# Designing a minibinder against a YfiR family protein

The target is a YfiR family protein from Litorivivens sp.

Target sequence: MFKRRRMLGVLVVLLLAGQPAHSEDMVIGVKAAFLYNFTKFIQWPAVSFDADSDSLNLCVTADLQDANVVRQVVRGKSTQNRAIDFYYVTDRRALAQCHLWYVSKEAAQRNPDWFDEARQYPLVVVGEGDRFIDENGMIGLMIVDGRIRFAVNERRASTSSIHISSKLLSLAQRVVR

Starting binder: MDEIKEIVKRLMERIVEEFLKNNSKESLLELLAIIEESEPYIDDEFFFDLLSELGEKASKYYERERREKQ

Predicted structure:
């Protein structure tokens, strides 16, 4: 059943320099599924939307290859009766239009001033690592004993008028209240 | 209703096991699509457990690729 696909995958790997990008695509793909599914457990304040038909804007600041994987995973999806629109964000002022913002570890380190910008909006800030929720954002993705887990800062979410469902909190590795 | 959820759970666990054996990008994307389509029929805890298992496999595959380059 998968012999042709395995041979195709081997040929693509052999033809592409930089084989780590292939395995990183798999990891960021699963993380993108987490980002999408988080939106199902989050309530934004009414002012975040002008109309009931407005999209939910999922913004990504990461290298372009990772951003494209996230775009592919969320393409054509809806959450809470809103279409998800994807934005590759390279200018911190664009954060004003975002509802959820994923920032890679590298991008977070290069752009520390963007977190001050993000605090001005009811914007769910998702990044990498356990310490991310202590200093910068609301949700941190991490690896614990080989498994992808997440931590949540509920207090930080509340300061931005973001409500995170107790269902999601119960699944978190750590919750800051 | 509970019978359908249990069948879906067993099928999804089986599919995750097949992914763990094969580690291909195509299999991951197909599995993500199946998991997303099954979401209305399974509870949230089981759904996130499936995603977490996929993440574990993807992470182990990435670590193996990285070590082979060292």
């Amino acid at each position: 059943m998968f012999k042709r696909r395995r041979m195709l995958g081997v040929l693509v790997v052999l033809l592409l320099a930089g084989q780590p990008a292939h395995s990183e695509d798999m990891v960021i793909g699963v993380k993108a599924a987490f980002l999408y599914n988080f939106t199902k457990f989050i309530q934004w304040p009414a002012v975040s939307f002008d109309a009931d038909s407005d999209s939910l804007n999922l913004c990504v600041t990461a290298d372009l290859q990772d951003a494209n994987v996230v775009r592919q995973v969320v393409r054509g999806k809806s959450t809470q009766n809103r279409a998800i629109d994807f934005y590759y964000v390279t200018d911190r002022r664009a954060l004003a239009q975002c509802h959820l913002w994923y920032v890679s570890k590298e991008a977070a380190q290069r752009n520390p001033d963007w977190f001050d910008e993000a605090r001005q909006y009811p914007l769910v800030v998702v990044g990498e690592g356990d310490r991310f929720i202590d200093e910068n954002g609301m949700i941190g993705l991490m690896i614990v004993d080989g498994r992808i887990r997440f931590a949540v800062n509920e207090r930080r979410a509340s300061t931005s008028s973001i409500h995170i469902s107790s269902k999601l909190l119960s699944l978190a590795q750590r919750v800051v209240r | 209703m509970d019978e359908i959820k249990e069948i879906v759970k067993r099928l999804m666990e089986r599919i995750v096991e097949e992914f763990l054996k094969n580690n291909s990008k195509e299999s991951l994307l197909e599995l993500l699509a199946i998991i997303e389509e099954s979401e209305p029929y399974i509870d949230d805890e089981f759904f996130f457990d499936l995603l977490s298992e996929l993440g574990e496999k993807a992470s182990k595959y990435y670590e193996r690729e990285r070590r082979e380059k060292q």

Every structure and outcome here is computed by a prediction model, with nothing measured in the lab.

## Step 1

L28I + E36Q + F48G + L54V ranks worse than the starting design, which remains the parent. Binder Phe48 sits against target Phe34, Asn37, Phe38, Phe41, Leu168 and Leu171. Glycine would leave that largely hydrophobic pocket empty. This is the likeliest cause, but the other mutations also alter contact residues, and the model cannot place the variant reliably.

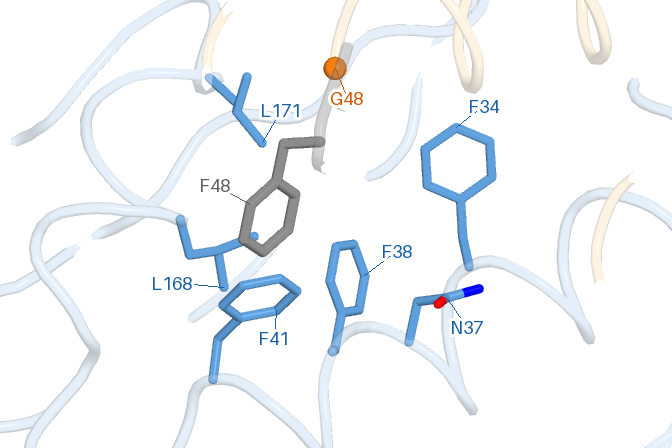
F48G beside target Phe34, Phe38, Phe41 and Leu171, with the old side chain gray, the new one orange and target residues blue. Only one of the repeated predictions is pictured each time, with dashes for its possible hydrogen bonds; the description keeps to bonds found in a majority of the models.

## Step 2

K25E + D44E + E56R scores level with the parent and is not kept. Binder Glu44 gains a salt bridge to target Lys167, while binder position 56 trades its salt bridge with target Arg147 for a like-charge pairing. Gain and loss may cancel.

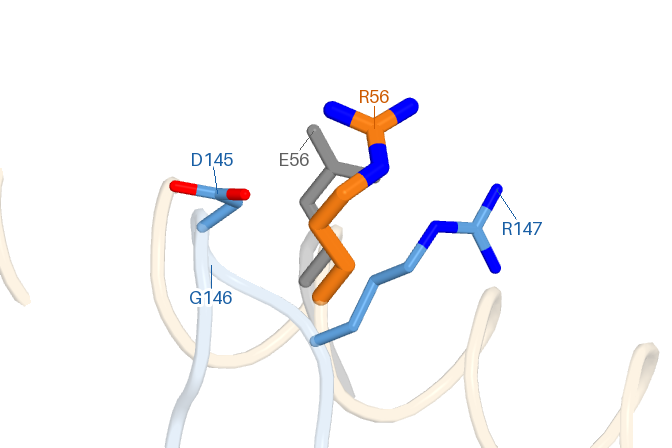
E56R near target Asp145, Gly146 and Arg147.

## Step 3

S24V + G55L leaves the ranking about unchanged, so the parent stays. Binder Ser24 has no stable target contact, and Gly55 only grazes target Val30 and Ile148. Leucine could add hydrophobic contact there, but the pose is too uncertain to tell.

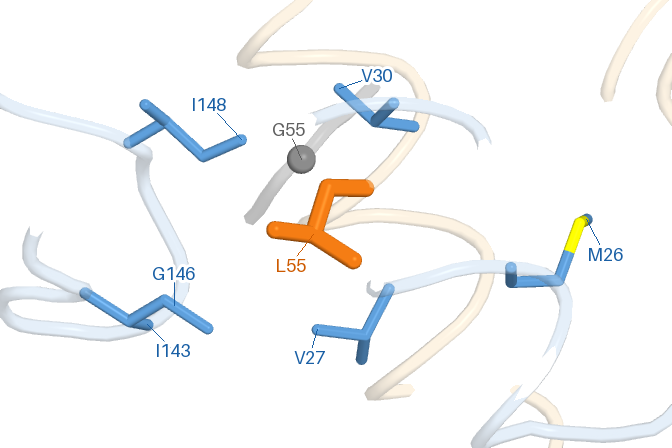
G55L near target Val27, Val30, Ile143 and Ile148.

## Step 4

K25N + S52E + G55E + Y62L is predicted to be harmful and is dropped. It removes the binder side chains that hydrogen-bond to the target's Ile148 backbone (Ser52) and Glu24 (Tyr62). Binder Glu55 would also bring charge to a hydrophobic patch. Without a dependable pose, these remain possible causes.

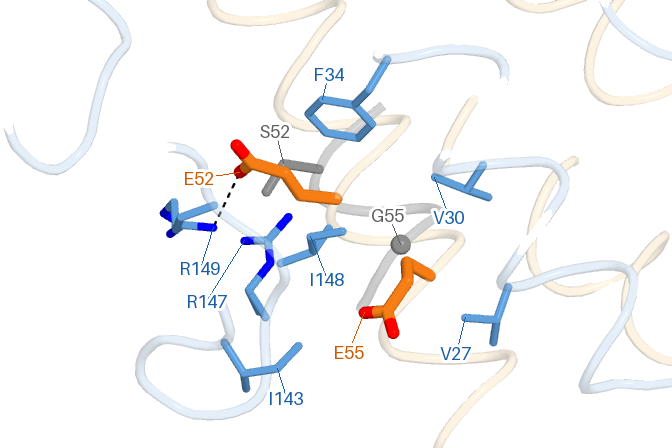
S52E and G55E near target Val30, Phe34, Arg147 and Ile148.

## Step 5

E36I + S52W scores below the parent and is discarded. Binder Glu36 lies against target Tyr36, and binder Ser52 is close to the target backbone at Ile148. Tryptophan may be too bulky for that spot, though the variant's placement is uncertain.

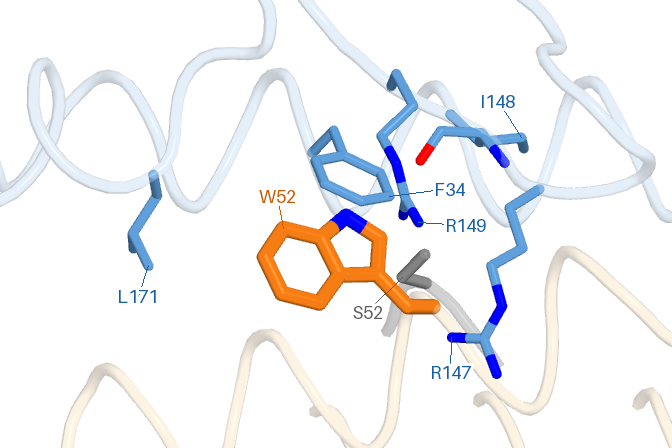
S52W near target Phe34, Arg147, Ile148 and Arg149.

## Step 6

K69L is predicted to be harmless but no help, and is not kept. At the binder's C-terminal end, Lys69 merely brushes target Gln19, and leucine makes no lasting contact.

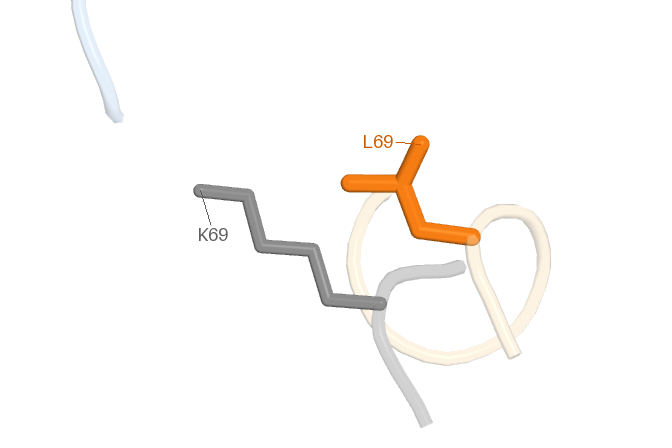
K69L, with no target residue close enough to draw.

## Step 7

N22E + E53Y + E56K ranks alongside the parent, which stays. Binder positions 53 and 56 both lie by target Arg147, and Lys56 cannot keep the salt bridge to it. No trustworthy pose shows why this costs nothing overall.

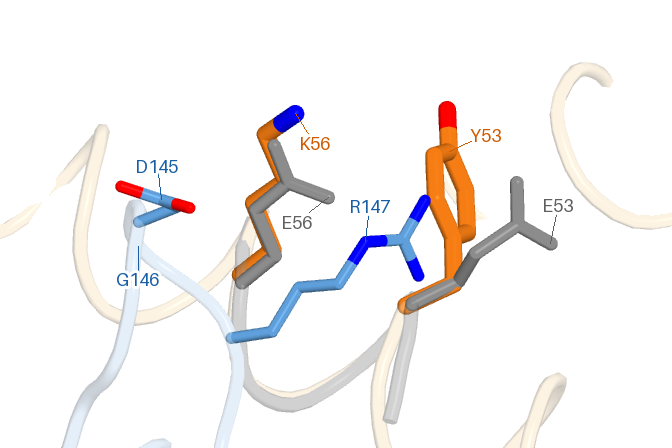
E56K and E53Y near target Asp145, Gly146 and Arg147.

## Step 8

With L51M + E65Y, the binder is less likely to bind, by the model, and the parent stands. Binder Leu51 rests on target Ala33 and Phe34, whereas Glu65 is peripheral. Flexible methionine may fit less snugly than leucine, but the pose is unreliable and neither mutation is isolated.

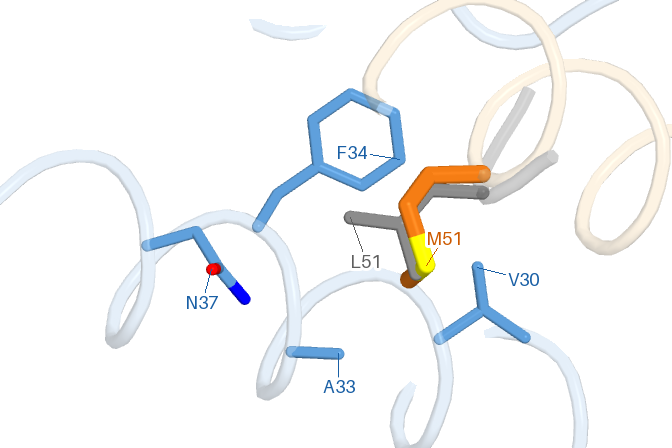
L51M near target Val30, Ala33, Phe34 and Asn37.

## Step 9

K25L scores far above the parent and replaces it. In the binder's second helix, Lys25 lay against target His22, while Leu25 packs on target Gln72. Binder Leu28 and Leu32 also gain contacts with target Gly29 and Ala33. A nonpolar side chain seems to seat this helix better, which fits the lack of gain from the earlier variants carrying glutamate or asparagine here.

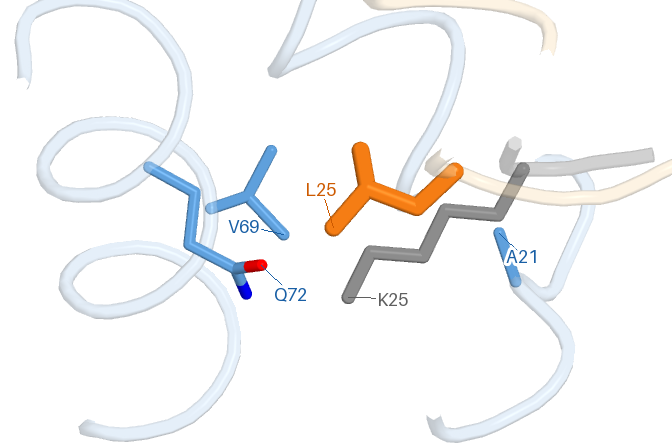
K25L near target Ala21, Val69 and Gln72.

## Step 10

E53Y + G55Y ranks better and is carried forward. In the binder's third helix, Tyr55 reaches target Val27, Val30, Lys31, Ile143 and Ile148, where glycine offered almost nothing. Binder Tyr53 lies against target Arg147. The added packing apparently outweighs the lost hydrogen bonds from binder Asp49 and Ser52 to that arginine. Tyr55 adds more contact, but the two share the credit.

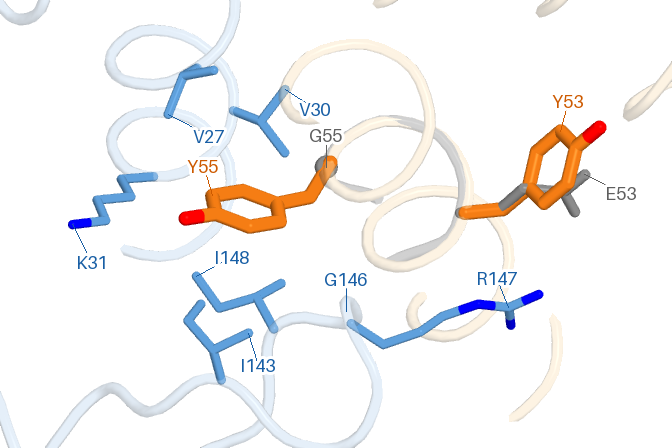
G55Y and E53Y near target Val27, Val30, Lys31, Ile143, Arg147 and Ile148.

## Step 11

N23Q + A33E + A58V + Y62G is predicted to be helpful and gives the new parent. Binder Val58 extends alanine's contact with target Met26 to Val27, and binder Leu51 picks up target Ala33. Meanwhile, binder Gln23 gives up hydrogen bonds to target His22 and Ser23, Gly62 loses tyrosine's packing on target Ser23 and Glu24, and Glu33 makes no regular contact. Hydrophobic packing may matter more than these edge contacts.

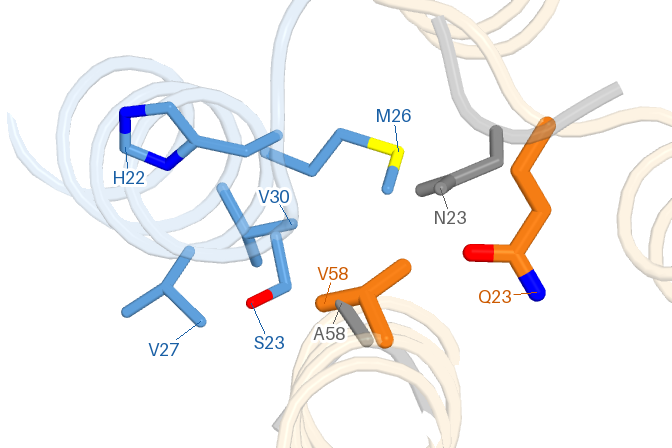
N23Q and A58V near target His22, Ser23, Met26 and Val27.

## Step 12

L28F + Y53E ranks below the parent and is set aside. Binder Phe28 keeps target Met26 and Gly29 and adds Val30, and binder Glu53 still lies on target Arg147. The contacts do not explain the decline: phenylalanine may crowd the helix, or tyrosine may cover the arginine better.

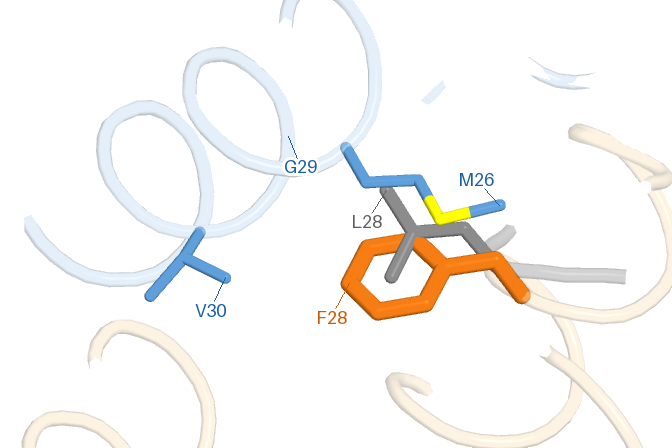
L28F near target Met26, Gly29 and Val30.

## Step 13

L29E + D44N + S52A makes the binder more likely to bind, by the model, and is adopted. Binder Glu29 loses leucine's contact with target Val73 but hydrogen-bonds to Gln72, and binder Leu25 gains target Met26 and Val69. Binder Asn44 stays on target Phe41. Binder Ala52 keeps its packing on target Arg147 without serine's hydrogen bonds to Ile148 and Arg149, so small size may matter more there than a hydroxyl.

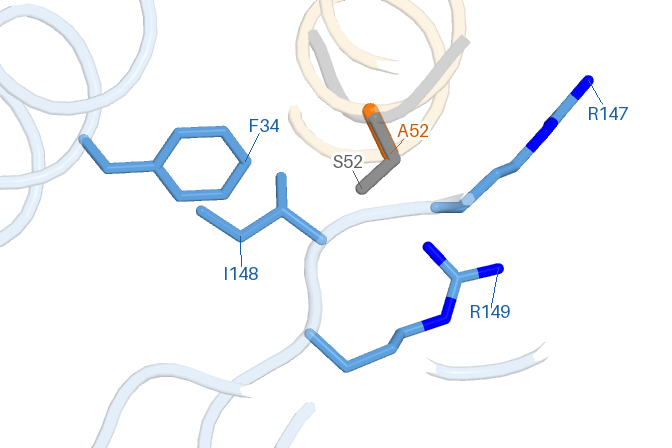
S52A near target Phe34, Arg147, Ile148 and Arg149.

## Step 14

N22W + Q23W + E39Q + Y55M scores far below the parent and is rejected. Binder Met55 misses target Ile143 and Arg147, which tyrosine reached. Binder Gln39 reduces a salt bridge with target Lys40 to a hydrogen bond. The tryptophans find no new partners, and binder Phe19 and Leu25 lose target Met26. Any of these could contribute.

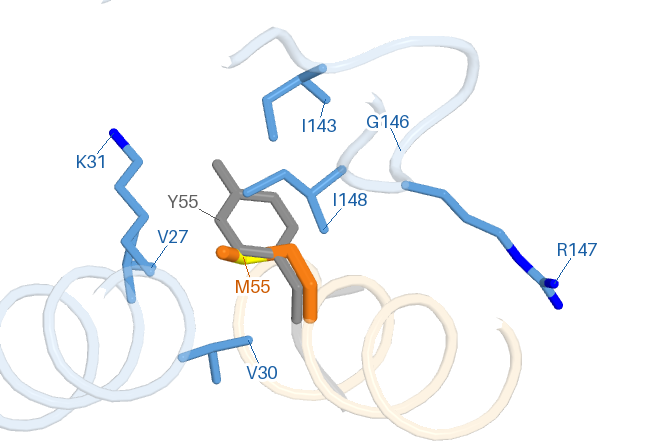
Y55M near target Val27, Val30, Lys31, Ile143, Arg147 and Ile148.

## Step 15

E45K + E56K ranks worse, leaving the parent in place. Binder Lys45 still touches target Leu171. Binder Lys56 hydrogen-bonds to the target's Asp145 backbone but replaces the salt bridge to Arg147 with a like-charge pairing. Repulsion is plausible, yet variants with a positive residue 56 held level in steps 2 and 7. Lys45, or binder Leu25 losing target Met26, may also matter.

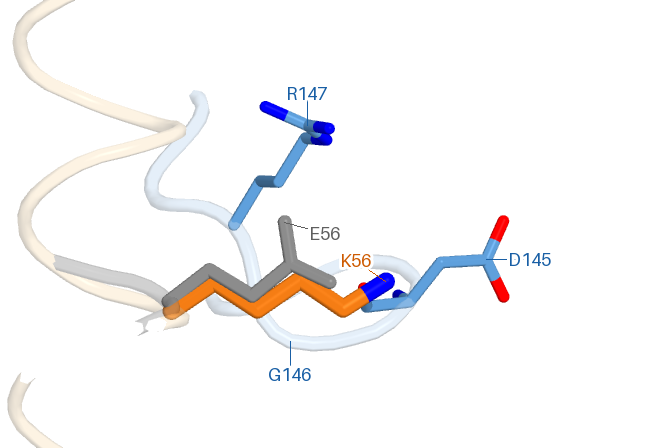
E56K near target Asp145, Gly146 and Arg147.

## Step 16

E17D + E45K + E56K is predicted to be harmful and is not kept. Binder position 17 has no consistent target contact before or after. Binder Lys56 again sits by target Arg147, and binder Phe19, Gln23 and Leu25 all lose target Met26. The repeated decline points to the shared pair of charge reversals.

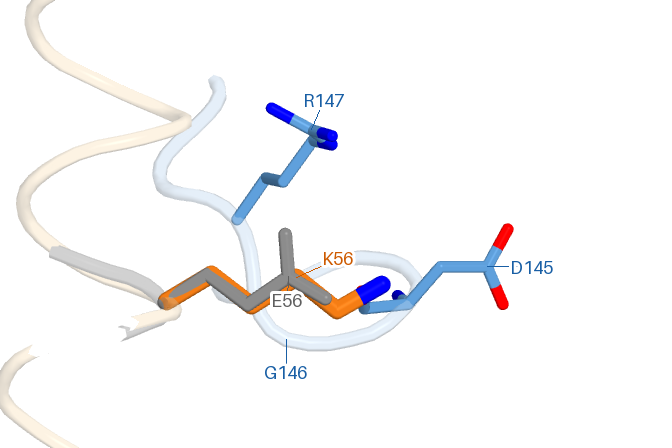
E56K beside target Asp145, Gly146 and Arg147.

## Step 17

L32I + D43S scores below the parent and is dropped. Binder Ile32 keeps leucine's contact with target Ala33, and loop position 43 stays off the interface. Some contacts appear elsewhere, but binder Leu25 loses target Met26. Beta-branched isoleucine may suit the helix less well, though the contacts give no clear answer.

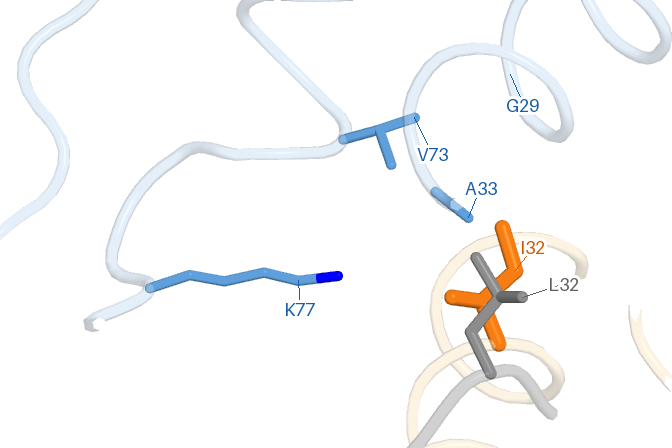
L32I near target Gly29, Ala33, Val73 and Lys77.

## What the target wants

The best design comes from step 13 and carries the mutations of steps 9, 10, 11 and 13. It ranks far better than the start, with a confidently predicted interface.

Final binder: MDEIKEIVKRLMERIVEEFLKNQSLESLEELLEIIEESEPYIDNEFFFDLLAYLYEKVSKYGERERREKQ

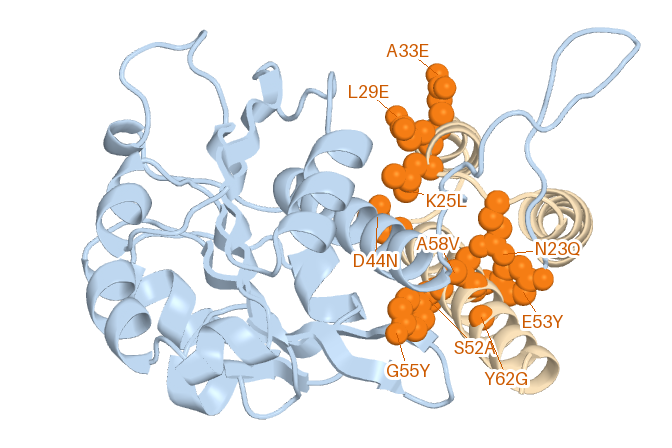
The final complex, with the target pale blue, the binder pale orange and side chains that differ from the start as orange spheres.

The predictions favor two aromatic anchors on the binder's third helix: Phe48 in the pocket around target Phe34, Phe38 and Phe41, and Tyr55 between target Val30, Ile143 and Ile148. On the second helix they favor Leu25, near target Met26, Val69 and Gln72, the only gain traced to a single mutation. Binder Leu28, Leu32, Leu51, Leu54 and Val58 complete the nonpolar face along the target helix from Met26 to Phe34.

Around that core, the favored binder has a small residue at 52, Tyr53 against target Arg147, and Glu29 hydrogen-bonded to target Gln72. Binder Glu36, Glu39, Asp49 and Glu56 pair with target Lys77, Lys40, Arg149 and Arg147, respectively.

The predictions argue against shrinking either anchor, putting bulk at binder position 52, turning both Glu45 and Glu56 into lysine, or loosening the packing on target Met26. These warnings come from combined mutations, so each is an inference.